# Shaping an antibody Fv against a DUF305 protein

The starting design is an antibody Fv set against a largely helical face of a DUF305 domain-containing protein from Mycobacteriales. All structures and binding changes described here are computational predictions, not experimental observations. Residues are numbered sequentially along each chain, not by an antibody scheme.

Target: MTFLQMMYPHHDQAVEMAELVPTRSQDQQVIDLAAGIKAAQQPEMTQIQSLLASAGKPDPADGTMNHDMPGMMSPEQMSSLGAMSGPEFDKMWLQMMIDHHRGAVEMAQTEIASGTNPQAKQMAETIVATQQQEIAQMETLLGQK

Starting design: VH: QVQLQESGPGLVKPSETLSLTCTVSGFSLAILDVHWVRQAPGKGLEWLGVINPNGFTKYNTPFTSRLTISVDTSKNQFSLKLSSVTAADTAVYYCARLLFGSVDHWGQGTLVTVSS VL: EIVLTQSPDFQSVTPKEKVTITCRASQSVGYDLHWYQQKPDQSPKLLIKHASLSVSGIPSRFSGSGSGTDFTLTINSLEAEDAATYYCQQSKSLQWTFGQGTKLEIK

A model of the two together, with the target as the first chain:
């Protein structure tokens, strides 16, 4: 349950970062990648809510964001990103999202290794596979900057 | 506490320019997208446009020739100007905060009546 | 332009009843579909974001489902205070659109 409780706000921040892109970027590759990340993470957030509810846990949407998780952005980092636009925004966004994804992979790998809930472990396996692919895409785009 | 508050004249004559201000408090402007939405009496919601604190704007297509949305970050204010108004522009005008992809706050709305 | 069509336009409902409202998009919006409640002379209030995600402070009787073109808002045991007009809105495009609204009244 700890993995699900941590991963929900972690995913929520990725969606929040992706929602900054349409009004700050003019790079269609960054725009499309952000949309893809959002599309992959939103269904997982719904699954997390359902699994936590089935276990009698509080709705994670009612909790506060925990900034101690690996790869999470601070409020200051999010404000600095939001103040950028164009190529400067794209470069910072890619770096921050790579770091964020690496944190998610770290948490998911811990769940795979030592977790006991089969559904949480299956989600963790999917997260590792999907987000490692997205990291590779982001590293390619960042290298072109 | 997060607050958005619309202000402006309640009555505007046909062919003149409607001007509104949305004053924002209780959060950082750097991550804020402000949307303007209106609602004619007894009708549904109609999106007008969006602005971010860096000055990026997008307007709803029918309004591109008449609408200007602007920001003054030193005053935490967003402004809307709609030129050449007619009776069809009579509506309650809302500003709405988009914060990290969700609209979580709407202003209270201000009624603007276009009448001779 | 992405057109959102809600059904029904109007429904008279009884307290404790389960109520469903649908929203159909003219083209796929993925999960970028949000639901609002608006009571007379009030601003809209966000109920459900991104098709199915909970909003802090909203009663658990409200839930959303769907993706792509077909979406549903469910009120699972209606309360008298839920009499209002409900709107769907898509944010897939920067050019937002709203559904025409669904008015719920208490019998």
């Amino acid at each position: 349950m700890t993995f699900l409780q941590m991963m929900y706000p972690h995913h929520d921040q990725a969606v929040e970062m992706a929602e900054l892109v349409p009004t700050r970027s003019q790079d269609q590759q960054v725009i499309d990648l952000a949309a893809g990340i959002k599309a992959a993470q939103q269904p997982e957030m719904t699954q997390i809510q359902s699994l936590l509810a089935s276990a009698g846990k509080p709705d994670p949407a009612d909790g506060t964001m925990n900034h101690d998780m690996p790869g999470m952005m601070s409020p200051e980092q999010m404000s600095s990103l939001g103040a950028m636009s164009g190529p400067e925004f794209d470069k910072m966004w890619l770096q921050m999202m790579i770091d964020h994804h690496r944190g998610a992979v770290e948490m998911a790998q811990t769940e795979i290794a030592s977790g006991t809930n089969p559904q949480a472990k299956q989600m963790a396996e999917t997260i590792v596979a999907t987000q490692q692919q997205e990291i590779a895409q982001m590293e390619t785009l960042l290298g072109q900057k | 506490q997060v607050q958005l508050q619309e202000s402006g004249p309640g009555l505007v004559k046909p062919s003149e320019t409607l001007s509104l201000t949305c004053t924002v408090s209780g959060f950082s402007l750097a991550i804020l997208d402000v949307h303007w939405v209106r609602q004619a009496p007894g009708k549904g919601l109609e999106w007008l446009g969006v602005i971010n604190p860096n000055g990026f704007t997008k307007y709803n297509t029918p309004f591109t020739s008449r609408l200007t949305i602007s920001v003054d970050t030193s005053k935490n204010q967003f402004s809307l100007k709609l030129s050449s108004v007619t009776a069809a522009d009579t509506a309650v005008y809302y500003c709405a905060r988009l914060l990290f992809g969700s609209v979580d706050h709407w202003g209270q709305g201000t009624l603007v009546t276009v009448s001779s | 332009e992405i057109v959102l069509t809600q059904s029904p336009d109007f429904q008279s409902v009884t307290p404790k009843e389960k109520v469903t409202i649908t929203c159909r998009a003219s083209q796929s919006v993925g999960y970028d579909l949000h639901w609002y409640q608006q009571k007379p002379d009030q601003s809209p209030k966000l109920l459900i974001k991104h098709a199915s995600l909970s909003v802090s402070g909203i009663p658990s009787r409200f839930s959303g489902s769907g993706s792509g073109t077909d979406f549903t808002l469910t009120i699972n045991s209606l309360e008298a205070e839920d009499a209002a007009t409900y709107y769907c809105q898509q944010s897939k495009s920067l050019q937002w659109t709203f559904g025409q609204g669904t008015k719920l009244e208490i019998k």

Heavy-chain CDR-H1 and CDR-H2 gather around target T23 and R24, with heavy-chain D33 forming a salt bridge to the arginine. CDR-H3 lies against target E16, L20 and M78. Light-chain D32 pairs with target K38 but also sits near the like-charged E19, while CDR-L2 runs along the target helix from Q42 to Q49 and reaches D59 and D62.

Each mutant is built on, and compared with, the best design so far, called the template.

## CDR-H3 and its neighboring loops

What happens when heavy-chain G101D in CDR-H3 is combined with light-chain D32L in CDR-L1?

The predicted effect is strongly negative, and the template stays. No reliable complex emerges, so any explanation rests on the old contacts. Leucine cannot keep the salt bridge to target K38, and the new aspartate would put negative charge near target E19. Either could be responsible.

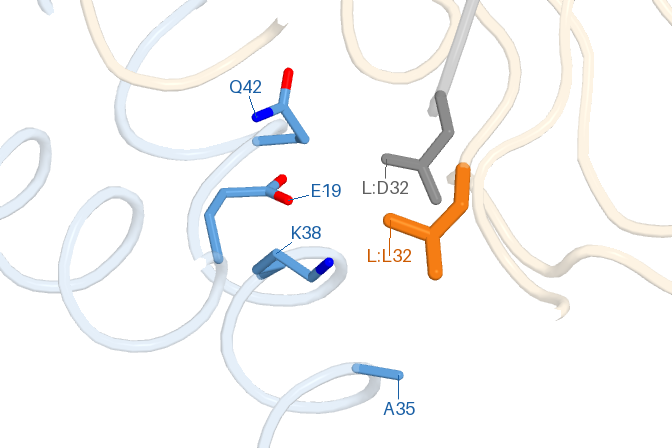
Light-chain D32L with target E19, A35, K38 and Q42, showing the old side chain in gray, the new one in orange and target residues in blue. Only one of the repeated predictions is pictured each time, with dashes for its possible hydrogen bonds; the text follows the consensus of the predictions, so the two can differ.

How does a mutant with heavy-chain A30L in CDR-H1, plus L99M and G101S in CDR-H3, fare?

It scores above the starting design and becomes the template. Heavy-chain S101 rests against target E16, where glycine only grazed E19, and M99 brushes target E16, L20 and E19, where leucine had no lasting contact. Heavy-chain position 30 loses its backbone hydrogen bond to target R24 and loosens against S79.

Elsewhere, light-chain K49 gains a salt bridge to target D12, light-chain H50 engages target V15 and E19, and light-chain D32 no longer crowds that glutamate. The Fv may be settling into a better fit, though this mutant cannot show which mutation is responsible.

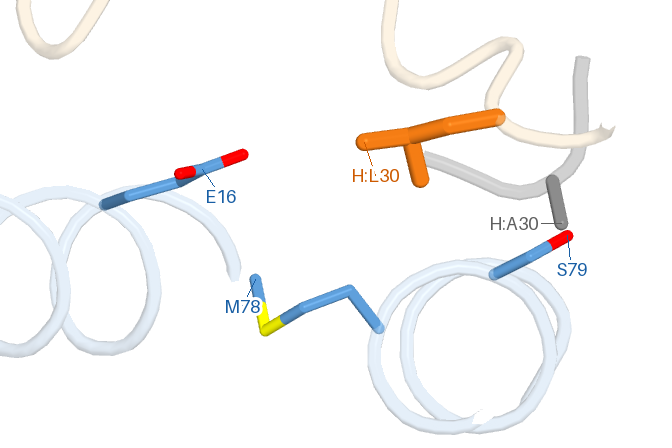
Heavy-chain A30L near target E16, M78 and S79, with the old binder overlaid on the new pose.

## Around target T23 and R24

What follows from heavy-chain N52D and P53A in CDR-H2, together with light-chain L94I in CDR-L3?

This mutant is a far poorer predicted binder and is dropped. It cannot be placed on the target with confidence. In the template, heavy-chain N52 hydrogen-bonds to the backbone of target T23, while the other two residues make only glancing contacts. Aspartate lacks asparagine's side-chain hydrogen-bond donor, and removing proline may loosen the loop, but the effects cannot be separated.

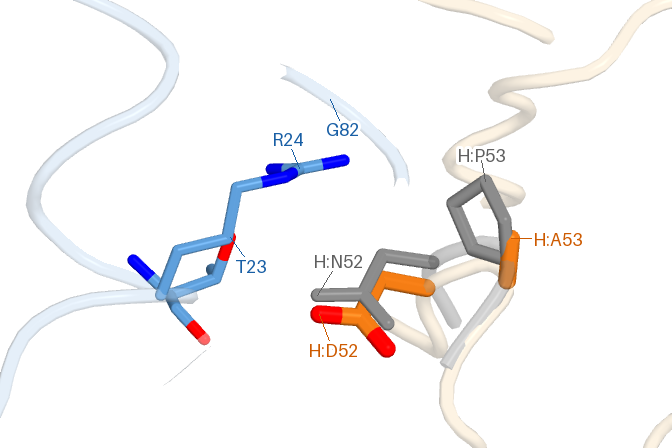
Heavy-chain N52D and P53A beside target T23, R24 and G82.

What does heavy-chain D33E, in CDR-H1, do on its own?

It scores far below the template. Glutamate keeps the salt bridge to target R24 and adds a hydrogen bond to T23, so the local contacts do not explain the loss. Farther away, light-chain H50 leaves target V15 and light-chain D32 again approaches target E19. The extra methylene may nudge the whole Fv out of position.

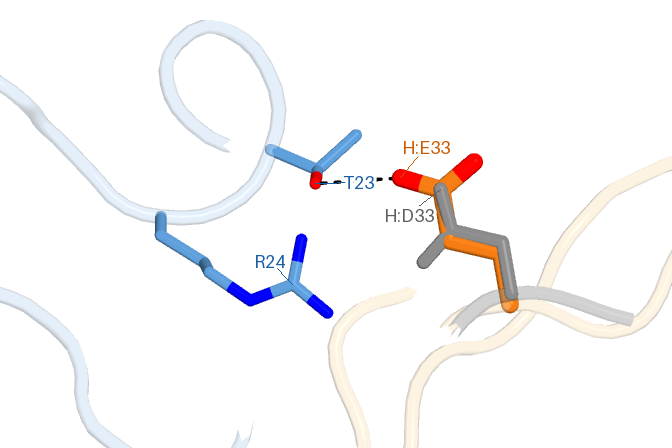
Heavy-chain D33E with target T23 and R24.

How does heavy-chain L30I perform alongside the light-chain framework mutation K49P?

The predicted effect is large and negative, so neither is kept. Isoleucine sits more snugly against target S79 than leucine does, but proline removes the salt bridge to target D12. Light-chain H50 also loses target V15 and E19, and light-chain G57 loses target D62. Despite some new contacts elsewhere, lost charge and a distorted backbone beside CDR-L2 are plausible causes, although K49P is not tested alone.

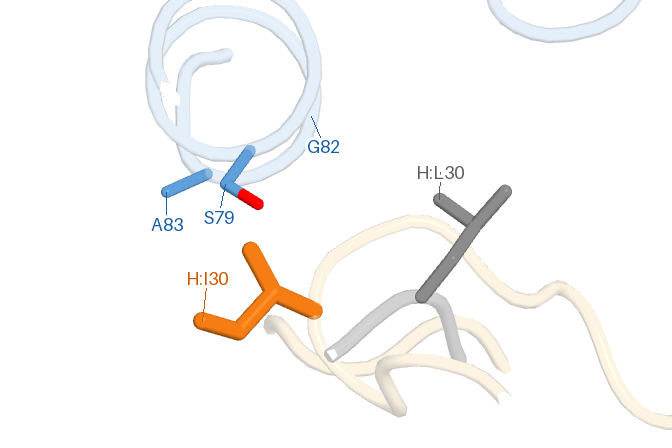
Heavy-chain L30I near target S79, G82 and A83, with the old binder overlaid on the new pose.

## The acidic helix and surrounding polar contacts

What is the effect of heavy-chain M99K and F100E in CDR-H3?

The pair scores far below the template. Lysine finds no lasting partner where methionine brushed the helix, and glutamate lands near target D12 and E16, both also negative. Light-chain K49 loses its salt bridge to target D12 as well. Charge repulsion probably contributes.

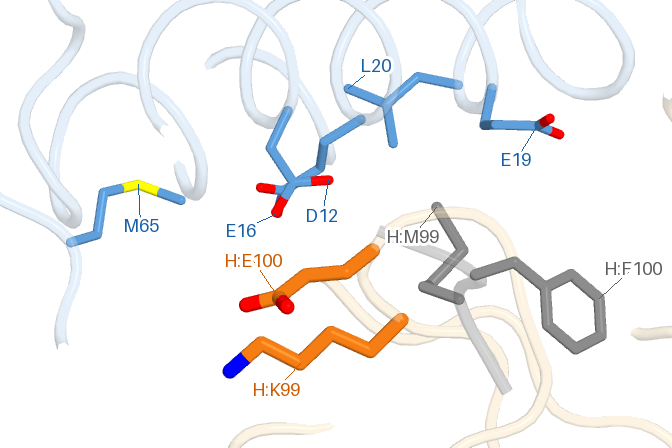
Heavy-chain M99K and F100E with target D12, E16, E19, L20 and M65.

Where does light-chain D32Q, in CDR-L1, leave the design?

It is a poorer predicted binder, so aspartate stays. Glutamine hydrogen-bonds to target K38 and Q42, but gives up the salt bridge to that lysine. Neutral hydrogen bonds appear not to replace the charge pair.

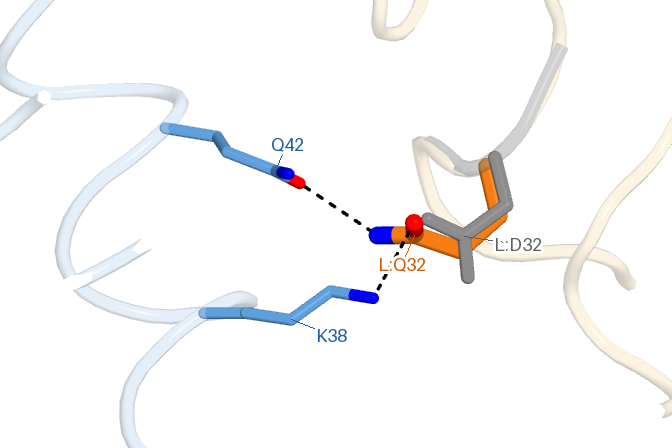
Light-chain D32Q beside target K38 and Q42.

How does light-chain S54L, in CDR-L2, compare with the template?

Its predicted effect is negative. Serine hydrogen-bonds to target Q49 and D59, whereas leucine merely skims them and A61. This polar patch seems better served by a small hydroxyl than by a larger hydrocarbon.

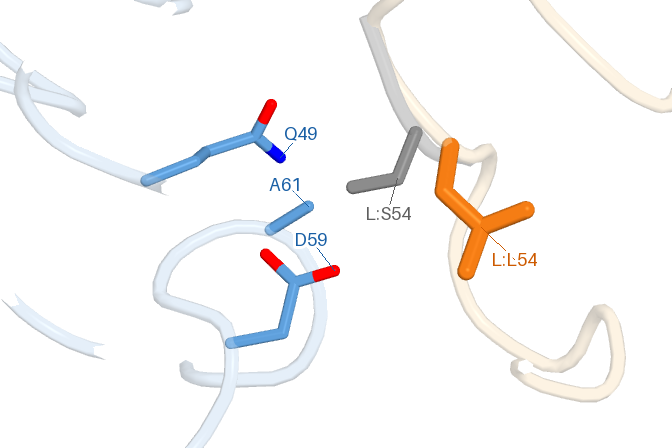
Light-chain S54L with target Q49, D59 and A61.

What comes of heavy-chain N52K combined with light-chain V55I and S56D in CDR-L2?

The mutant scores far below the template and is set aside. Its placement is too uncertain to read contacts from. Lysine may be too long to reproduce asparagine's bond to the target T23 backbone. Both light-chain positions lie close to target D62 in the template, so the new aspartate could also be repelled.

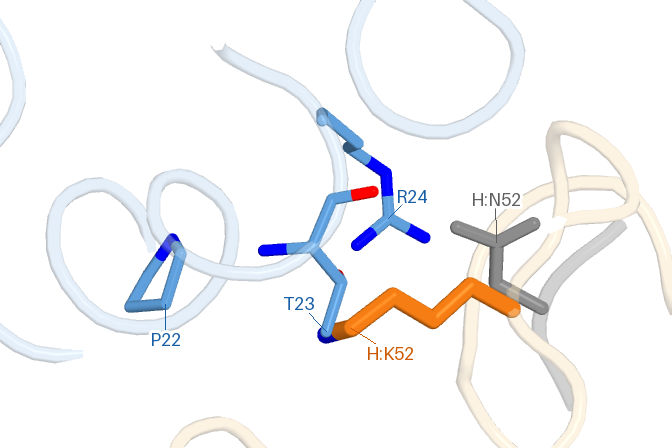
Heavy-chain N52K near target P22, T23 and R24, with the mutant overlaid on the template's pose.

## CDR-H3 beside target E16 and E19

What happens when heavy-chain S101G restores the starting residue?

The result is a far poorer predicted binder, and serine stays. Glycine gives up serine's contact with target E16 and only grazes E19, while light-chain G57 loses its backbone hydrogen bond to target D62. This reversal isolates serine as important to the template, perhaps because it both fills space and restrains the loop.

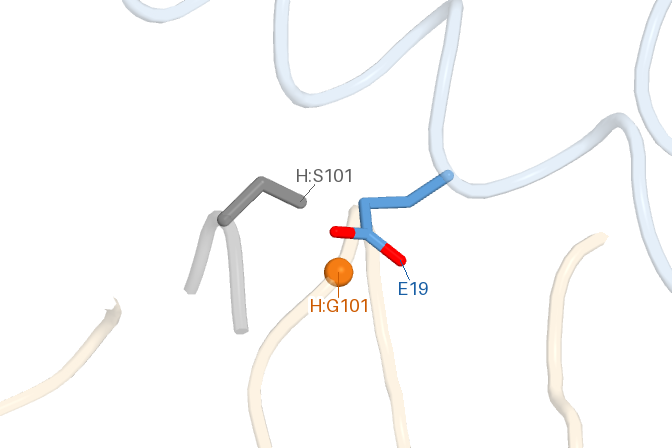
Heavy-chain S101G near target E19, with the old binder overlaid on the new pose.

And what does heavy-chain F100P do?

The predicted effect is positive, and this mutant becomes the template. Phenylalanine has only a marginal contact with target E19, whereas proline nestles against it. The compact, uncharged ring may fit the helix better while stiffening CDR-H3.

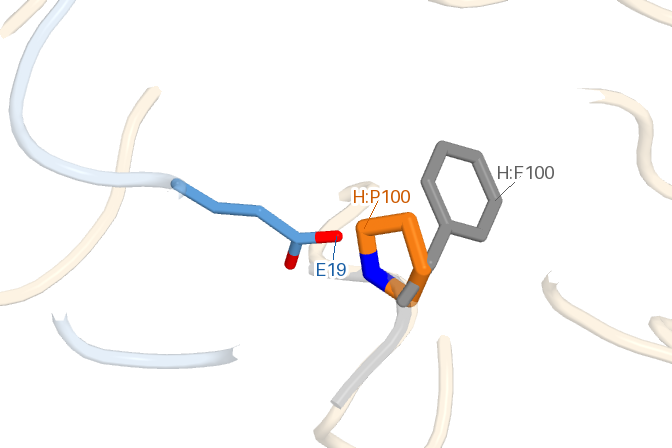
Heavy-chain F100P beside target E19.

## The flanks of the interface

How does heavy-chain K58Y, in CDR-H2, fare?

It scores about level with the template and is not adopted. Neither lysine nor tyrosine holds a lasting contact with the target, which probably explains the indifference. Light-chain Y31 loses its contact with target Q42 at no evident cost.

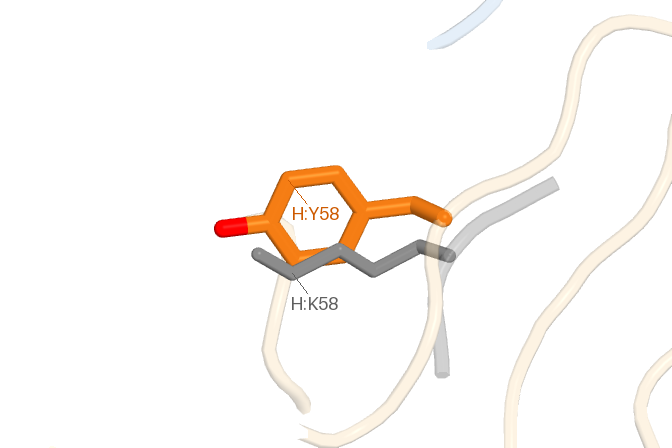
Heavy-chain K58Y, with no target residue close enough to draw.

What is the result of light-chain L53V in CDR-L2?

This mutant scores below the template. Leucine lies against target M45 and T46, but the shorter valine reaches only M45. Light-chain Y31 again loses target Q42, but that also happens in the neutral heavy-chain K58Y mutant, so valine's reduced reach is the likelier cause.

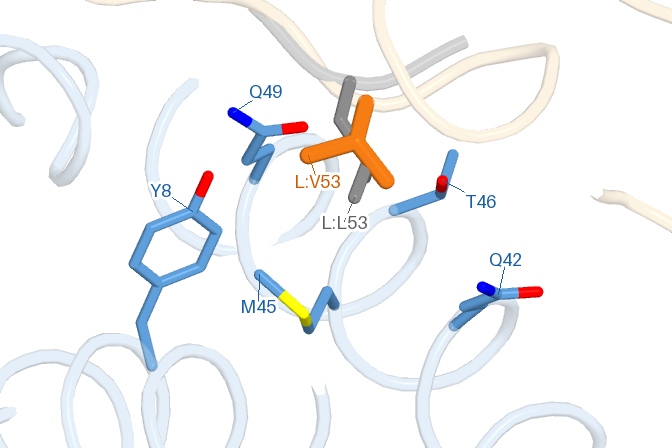
Light-chain L53V with target Y8, Q42, M45, T46 and Q49.

What do heavy-chain I31Q in CDR-H1 and light-chain G30V in CDR-L1 do together?

They give a better predicted binder, which becomes the template. Heavy-chain position 31 trades contact with target S79 for contact with G82 and a backbone hydrogen bond to R24. The valine lightly touches target A39, where glycine had no stable partner. Heavy-chain D33 also closes against target T23 and heavy-chain S101 gains a backbone hydrogen bond to target E19, while heavy-chain L30 leaves target A83. Neither mutation can be credited alone.

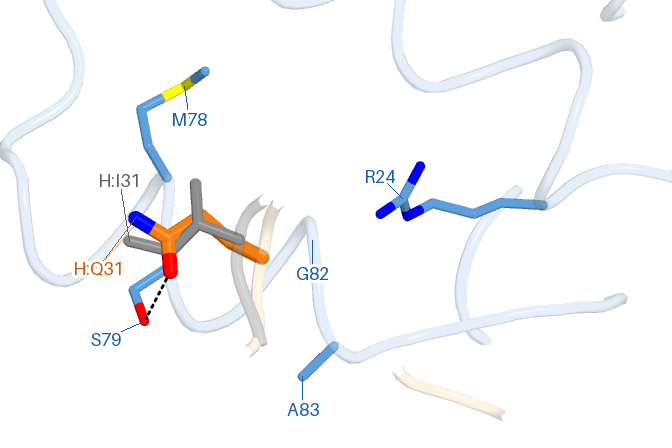
Heavy-chain I31Q with target R24, M78, S79, G82 and A83.

## The whole interface

The best design carries heavy-chain A30L, I31Q, L99M, F100P and G101S, plus light-chain G30V. It is a far better predicted binder than the start, and its interface is modelled with confidence.

Final design: VH: QVQLQESGPGLVKPSETLSLTCTVSGFSLLQLDVHWVRQAPGKGLEWLGVINPNGFTKYNTPFTSRLTISVDTSKNQFSLKLSSVTAADTAVYYCARLMPSSVDHWGQGTLVTVSS VL: EIVLTQSPDFQSVTPKEKVTITCRASQSVVYDLHWYQQKPDQSPKLLIKHASLSVSGIPSRFSGSGSGTDFTLTINSLEAEDAATYYCQQSKSLQWTFGQGTKLEIK

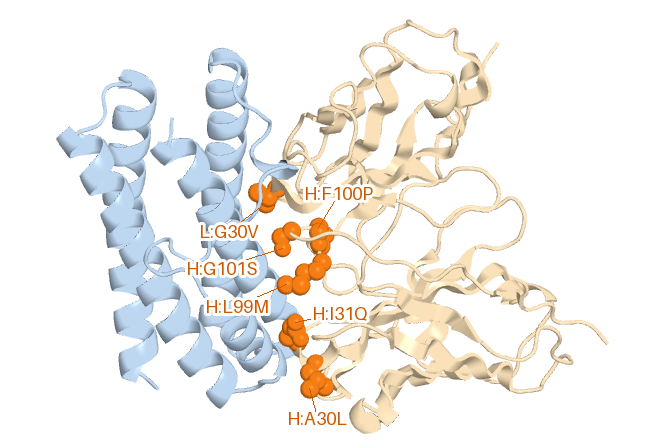
The final complex, with the target in pale blue, the binder in pale orange and side chains that differ from the start as orange spheres.

Against the target's acidic helix, the predictions favor uncharged, close-fitting side chains: heavy-chain M99, P100 and S101, with the latter two supported by single mutations. Around them, they favor opposite charges, pairing heavy-chain D33 with target R24, light-chain D32 with target K38, and light-chain K49 with target D12.

The favored interface also keeps the amides of heavy-chain N52 and N54 for bonding to the target backbone, and light-chain H50 against target V15 and E19. Light-chain position 53 suits a hydrophobic side chain long enough to span target M45 and T46, and light-chain position 54 suits a small hydroxyl for target Q49 and D59.

The predictions disfavor lengthening heavy-chain D33, returning heavy-chain S101 to glycine, neutralizing light-chain D32, shortening light-chain L53 or making light-chain S54 hydrophobic. Acidic residues at heavy-chain 100 or 101, charged replacements for heavy-chain N52 and proline at light-chain 49 also look best avoided, though that evidence comes only from combined mutations.